# Substitutions in a minibinder against a GerMN domain-containing protein

The target is a GerMN domain-containing protein from Bacteroidota, possibly just one domain of it. Its binding site consists largely of strands, with adjoining loop and helix residues, and mixes hydrophobic side chains with charged ones.

Target sequence: MLLKRKTLRLGLILFTMFVSGAWLMHKFYVSLSEIRYNTETERFEVSMRIFPDDLDRALMERSGIHTQLATELEHQGADSLLMAYILEDFSIQVDGKEIELEYLGKEPESDAIWCYLESAKVGTPGTITVRNEILTEYFLDQINIIQVYHGKWNKGLMLNRNQISGKLTLGGD

Starting binder, 63 residues: MSELGKRLIKALEELEKKPGWSAAEALAILEEFKAKTDDPELKDELRQIFIKFMAIQSKKIDR

Predicted starting complex, target first:
Amino acid sequence: MLLKRKTLRLGLILFTMFVSGAWLMHKFYVSLSEIRYNTETERFEVSMRIFPDDLDRALMERSGIHTQLATELEHQGADSLLMAYILEDFSIQVDGKEIELEYLGKEPESDAIWCYLESAKVGTPGTITVRNEILTEYFLDQINIIQVYHGKWNKGLMLNRNQISGKLTLGGD
Amino acid sequence: MSELGKRLIKALEELEKKPGWSAAEALAILEEFKAKTDDPELKDELRQIFIKFMAIQSKKIDR
């Protein structure tokens, strides 16, 4: 009888581990940030696609608040917490100087959200450095994809917990 | 596009067919391909292919 109970518990443990492992293997820890220099306004425009359940985890850890982003139960303070998080963990330097970014808002899209930022006016940029630490403190496998656009020119960065920043020369290699 | 770049695309497409594939598995494939060359321009081509693949996947993955 004890041997049969141990076999059943082992089977349940293995099933639980399999289900948990399958769930983790299906989770995709990625964000996408599209950065465009608008020559008409002389500002950088940033669009970030991030999964709200991942952001809820990070914001819970930092604030103790269940933000429930992009749901009917979204916390009243969620937008302010999200804004502060993004502006702390994401930055752009232009020719060695950090530029000011303004959070413009967010909108849901399917099971993700788009967050929008805009910079102050910046003269013709030469080199930018993008720092993106979003979610890297909370998810070991987080990959923060960056795509930068300047007219027809474009180039990407792949950032993660081991390389939180990258440098690009706009219109160069 | 280089022949090595074309092979990377194929490897990533094969990975995409695997149920439950992860970003870490895709990254491991990129690193394997980068190790096949010492040419920094070719390494950059491989990285850009990977970045575009992941950008596409980030918009397709259902949570």

The binder meets the site mainly through helix 3 and the C-terminal tail, with further contacts from helix 2 and the loop before it. All structures and binding effects described here come from computation rather than measurement. Each trial modifies the baseline, the best design so far, and its substitutions are discarded unless the variant becomes the new baseline.

## Trial 1: Leu27 to Lys

Changing Leu27 to Lys in helix 2 is predicted to strengthen binding greatly. Both side chains rest against target Met158, and binder Lys59 gains a contact with target Leu32. Lysine's methylene groups may preserve the packing while its charged tip faces water, though the contacts hardly explain so large a gain. This variant becomes the baseline.

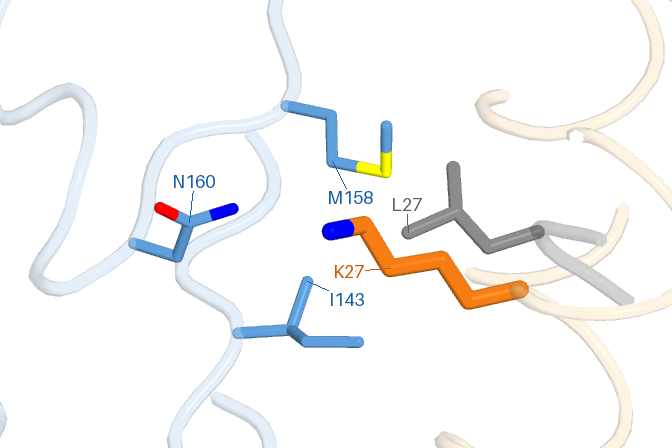
Leu27 to Lys, with the old side chain gray, the new one orange, and target Ile143, Met158 and Asn160 blue. Each close-up shows one of several predicted models, with close polar atoms joined by dashes; the description keeps to bonds found in a majority of the models.

## Trial 2: Ser22 to Leu and Phe50 to Leu

Ser22 to Leu with Phe50 to Leu is predicted to be very harmful. In the baseline, loop residue Ser22 touches target Trp23, and Phe50 in helix 3 meets target Met158. The variant cannot be placed reliably on the target, and either substitution could be responsible.

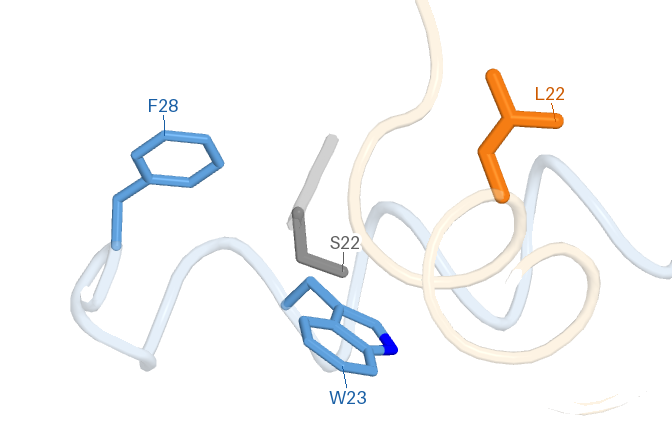
Ser22 to Leu, overlaid on the baseline pose near target Trp23 and Phe28.

## Trial 3: Lys18 to Arg, Ala23 to Gly and Met54 to Phe

The combination of Lys18 to Arg, Ala23 to Gly and Met54 to Phe underperforms in silico. In helix 3, Phe54 keeps methionine's contacts with target Phe28 and Ile145 and adds Val30 and Ile143. In helix 2, however, Gly23 only grazes target Phe28, and binder Lys27 loses target Met158. These losses may outweigh the ring's extra packing. Loop position 18 makes no lasting contact in either form.

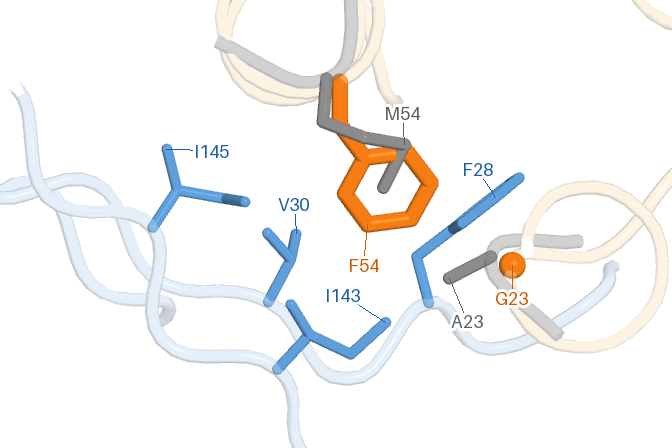
Met54 to Phe and Ala23 to Gly beside target Phe28, Val30, Ile143 and Ile145.

## Trial 4: Trp21 to Val and Arg63 to Trp

Together, Trp21 to Val and Arg63 to Trp are predicted to destabilize the complex severely, leaving no dependable binding geometry. Binder Trp21 normally reaches from its loop to target Phe28, while the terminal Arg63 forms salt bridges with target Asp53 and Asp54. Valine offers less packing surface and tryptophan carries no charge, so both changes may contribute.

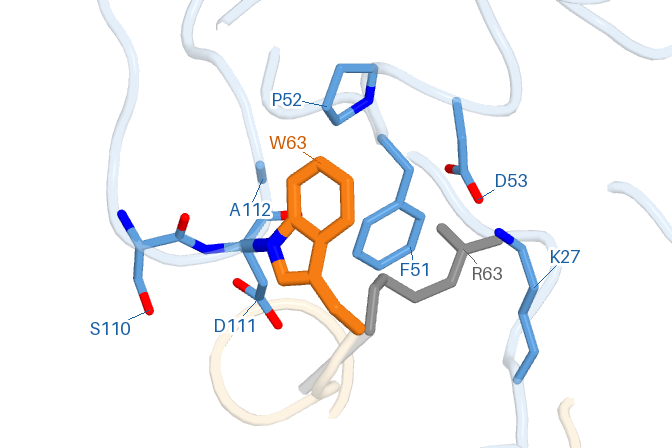
Arg63 to Trp near target Lys27, Phe51, Asp53 and Asp111.

## Trial 5: Ser22 to Ile, Asp44 to Gln and Lys59 to Asp

Ser22 to Ile, Asp44 to Gln and Lys59 to Asp are jointly predicted to weaken binding greatly. The baseline's helix 3 has salt bridges from Asp44 to target Lys155 and from Lys59 to target Glu34. Neutralizing one partner and reversing the other's charge could explain why no reliable complex emerges, although the change beside target Trp23 may also matter.

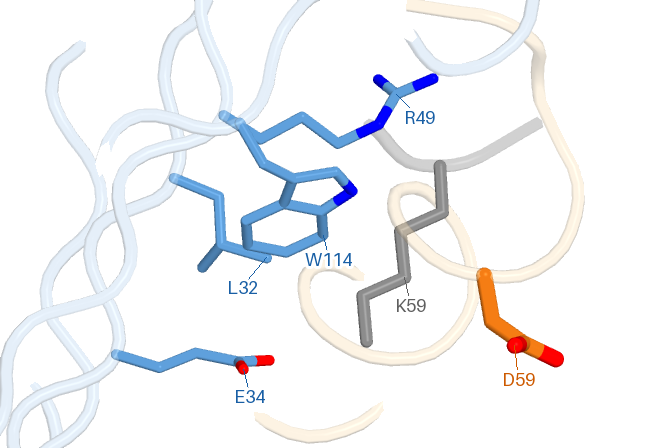
Lys59 to Asp, overlaid on the baseline pose near target Leu32, Glu34, Arg49 and Trp114.

## Trial 6: Glu25 to Phe and Arg63 to Val

With Glu25 to Phe and Arg63 to Val, the binder underperforms by a wide margin in silico, and its placement becomes uncertain. Glu25 in helix 2 only brushes target Trp23 in the baseline. Arg63 is the likelier loss, since valine cannot pair with the target's aspartates, but the trial does not separate the two.

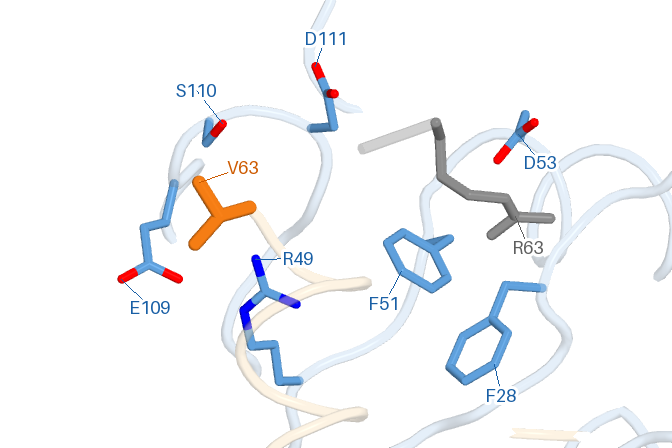
Arg63 to Val, overlaid on the baseline pose near target Phe51, Asp53 and Asp111.

## Trial 7: Lys36 to Gln

Lys36 to Gln is predicted to be harmless but brings no clear benefit. Neither side chain at this helix 2 position engages the target consistently, which fits the result. Binder Arg63 picks up packing against target Asp111, to little effect. The baseline keeps Lys36.

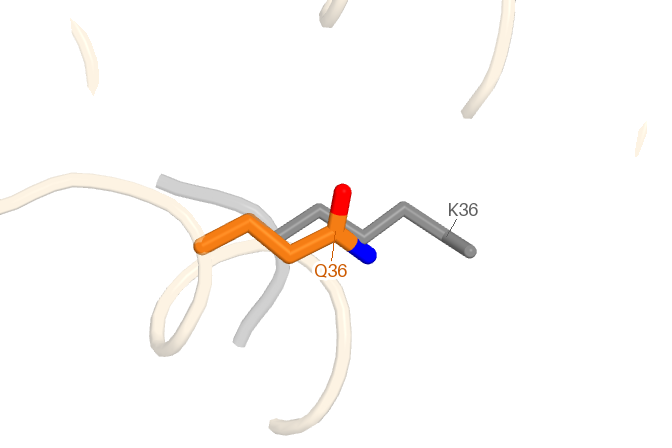
Lys36 to Gln, with no target residue near enough to draw.

## Trial 8: Lys52 to Tyr

Changing Lys52 to Tyr in helix 3 is predicted to be very harmful. Lysine scarcely reaches target Gln147, whereas tyrosine lies against it and hydrogen-bonds to target Asn154. These contacts do not explain the decline, a reminder that added interactions need not improve a design.

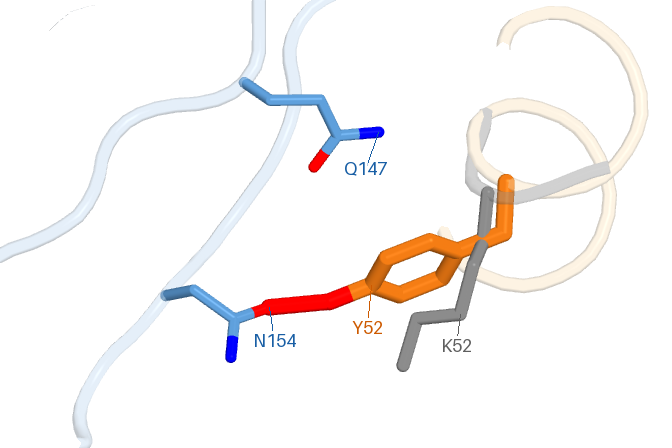
Lys52 to Tyr beside target Gln147 and Asn154.

## Trial 9: Ile51 to Leu

Ile51 to Leu is predicted to weaken binding. From helix 3, both isomers cover the target strand formed by Gly156, Leu157 and Met158. With size and partners unchanged, shape is the probable cause: isoleucine branches closer to the backbone and may fit this surface more snugly.

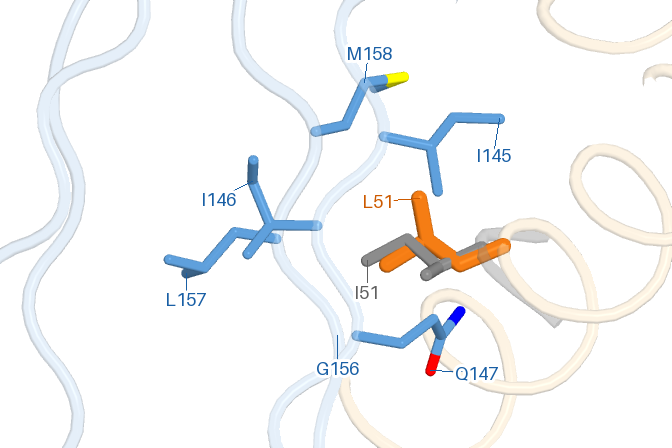
Ile51 to Leu near target Ile145, Gly156, Leu157 and Met158.

## Trial 10: Ile51 to Phe and Lys52 to Asn

Pairing Ile51 to Phe with Lys52 to Asn is predicted to destabilize the complex greatly. No trustworthy bound arrangement remains. An aromatic ring may be too bulky where isoleucine meets target Gly156 through Met158, though the neighboring substitution near target Gln147 could share the blame.

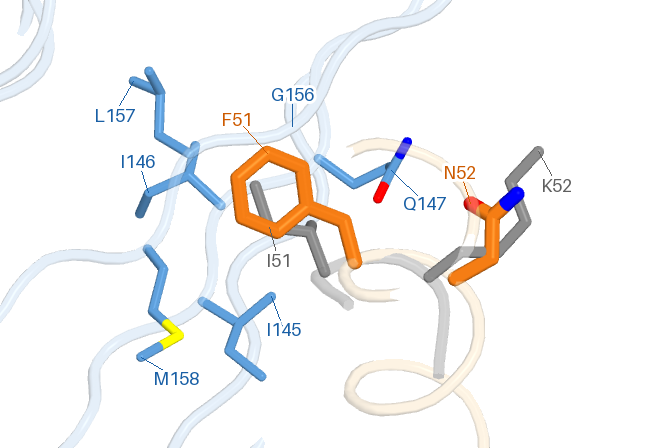
Ile51 to Phe and Lys52 to Asn near target Gln147, Gly156, Leu157 and Met158.

## Trial 11: Lys18 to Arg, Ala55 to Lys and Lys59 to Glu

The variant carrying Lys18 to Arg, Ala55 to Lys and Lys59 to Glu underperforms markedly in silico. Binder Glu59 loses lysine's contact with target Trp114 and puts a negative charge beside target Glu34. One helical turn away, position 55 trades target Gln147 for Leu32 and a salt bridge to Glu34, which apparently fails to compensate. Position 18 still has no stable partner on the target.

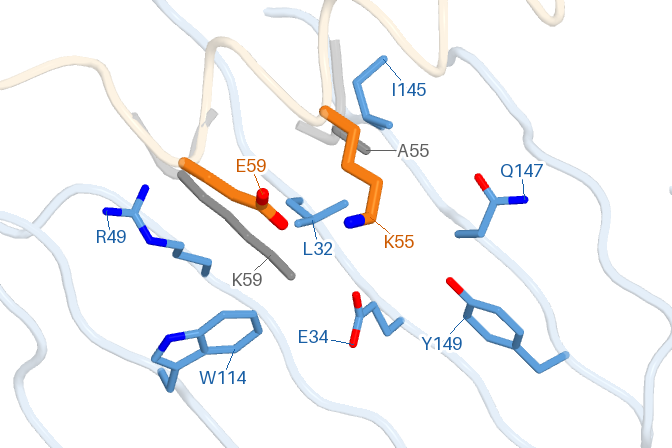
Lys59 to Glu and Ala55 to Lys near target Leu32, Glu34, Trp114 and Gln147.

## Trial 12: Ser22 to His, Ile51 to Tyr and Arg63 to Val

Combining Ser22 to His, Ile51 to Tyr and Arg63 to Val is predicted to weaken binding sharply. Without a credible model of the complex, the cause can only be inferred. Tyrosine may crowd the strand at target Gly156, valine cannot make the tail's salt bridges, and histidine adds bulk beside target Trp23.

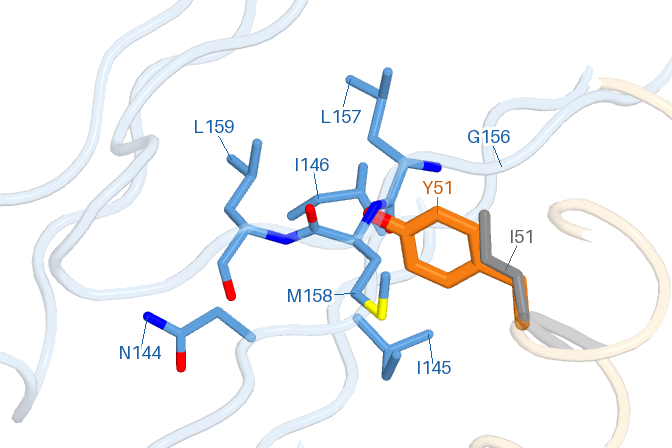
Ile51 to Tyr, overlaid on the baseline pose near target Ile145, Gly156, Leu157 and Met158.

## Trial 13: Trp21 to Ile, Lys59 to Met and Arg63 to Met

Trp21 to Ile, Lys59 to Met and Arg63 to Met are predicted to be highly harmful as a set, and the binder finds no convincing position. Methionine is long and flexible but uncharged, so it cannot form salt bridges with target Glu34, Asp53 or Asp54. Removing the indole ring from beside target Phe28 may add to the cost.

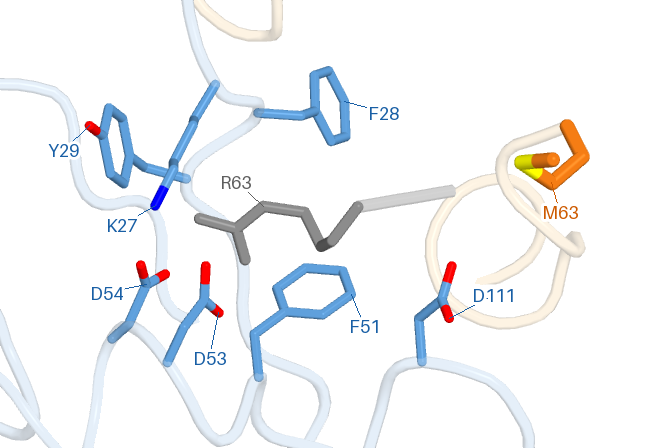
Arg63 to Met, overlaid on the baseline pose near target Phe51, Asp53 and Asp54.

## Trial 14: Ile51 to Ser, Ala55 to Trp and Arg63 to Glu

Introducing Ile51 to Ser, Ala55 to Trp and Arg63 to Glu is predicted to destabilize the complex severely. Its geometry is unresolved, and each change is suspect. Serine offers the target strand little hydrophobic surface, tryptophan may crowd target Gln147, and glutamate would be expected to repel target Asp53 and Asp54.

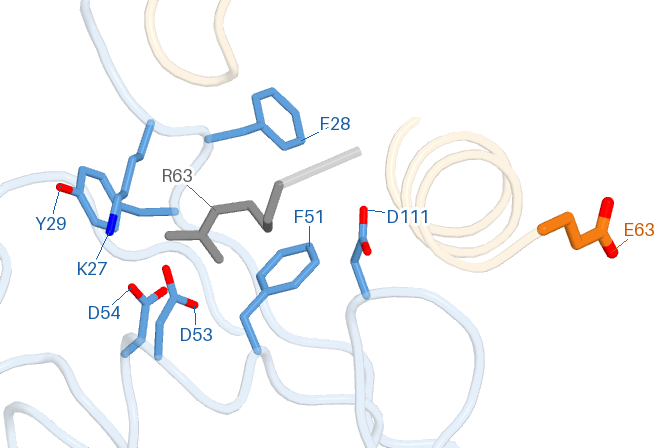
Arg63 to Glu, overlaid on the baseline pose near target Asp53, Asp54 and Asp111.

## Trial 15: Phe50 to Val and Ser58 to Gln

With Phe50 to Val and Ser58 to Gln, the binder far outperforms the baseline in silico. Ser58, in helix 3, touches target Val30 and makes a backbone hydrogen bond to target Arg49. Glutamine keeps both, extends to target Phe28, Ser31, Leu32 and Phe51, and adds hydrogen bonds to the backbones of target Val30 and Arg49 and to the arginine's side chain. Its longer reach and amide tip probably suit these strands.

Val50 retains the contact with target Met158, while binder Ala24, Lys27 and Ile51 gain target Asp141, Ile143 and Ile145, respectively. Either substitution may contribute, and both enter the new baseline.

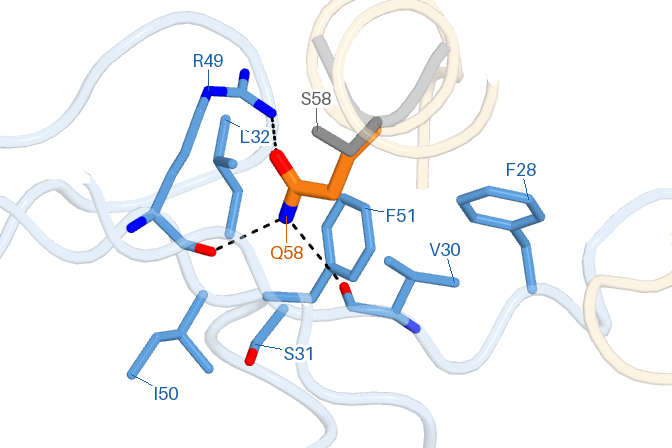
Ser58 to Gln among target Phe28, Val30, Ser31, Leu32, Arg49 and Phe51.

## Trial 16: Gln58 to Met

Gln58 to Met is predicted to weaken binding. Methionine still lies against target Val30, Leu32, Arg49 and Phe51, but keeps only the hydrogen bond made by its own backbone. Binder Ile51 also loses target Ile145, and new contacts elsewhere do not make up the difference. As the two side chains are similar in length, the amide itself appears to matter.

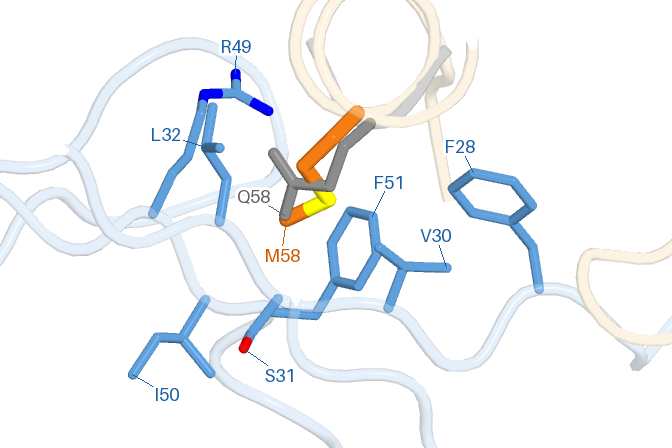
Gln58 to Met among target Val30, Leu32, Arg49 and Phe51.

## Trial 17: Met54 to Leu, Ile56 to Glu and Asp62 to Lys

Met54 to Leu, Ile56 to Glu and Asp62 to Lys are predicted to be helpful together. Leu54 keeps target Phe28 and Ile145 and adds Ile143. In the tail, Lys62 rests against target Asp111, plausibly relieving repulsion between two aspartates. Position 56, in helix 3, makes no persistent target contact before or after. The individual effects are not separated, and all three substitutions are carried forward.

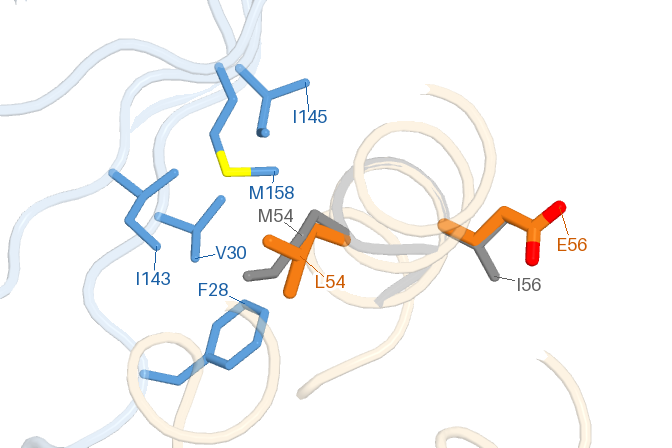
Met54 to Leu and Ile56 to Glu, with target Phe28, Ile143 and Ile145.

## The final design and what the target favors

The best design overall carries Lys27, Val50, Leu54, Glu56, Gln58 and Lys62. It far outperforms the starting binder in silico, and its interface is predicted with confidence.

Final sequence: MSELGKRLIKALEELEKKPGWSAAEAKAILEEFKAKTDDPELKDELRQIVIKFLAEQQKKIKR

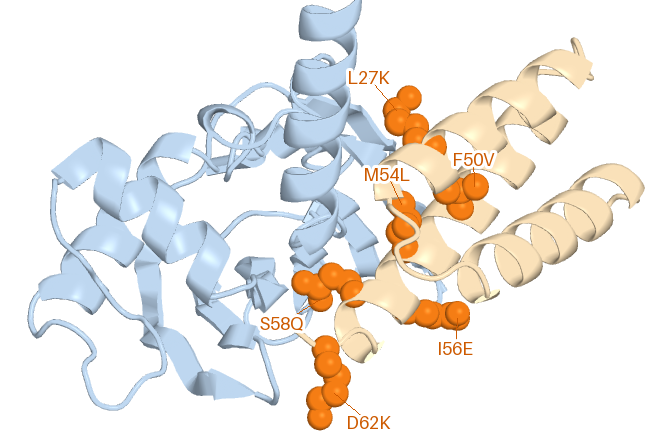
The final complex, with the target pale blue, the binder pale orange, and side chains that differ from the start as orange spheres.

The predictions favor a hydrophobic center of moderate bulk: Ile51 on target Gly156 through Met158, flanked by Val50 and Leu54, with binder Trp21 and Ala23 against target Phe28. Single substitutions support isoleucine over leucine at 51, lysine over leucine at 27, and a hydrogen-bonding glutamine over methionine at 58.

Around this center, they favor complementary charges: binder Asp44 for target Lys155, Lys59 for target Glu34, Lys62 near target Asp111, and Arg63 for target Asp53 and Asp54. This evidence comes from combined substitutions and is less direct.

The predictions argue against tyrosine at binder position 52. With less certainty about the individual causes, they also argue against aromatic or small polar residues at 51, bulkier residues at 22, smaller ones at 21, and loss of positive charge at 59 or 63.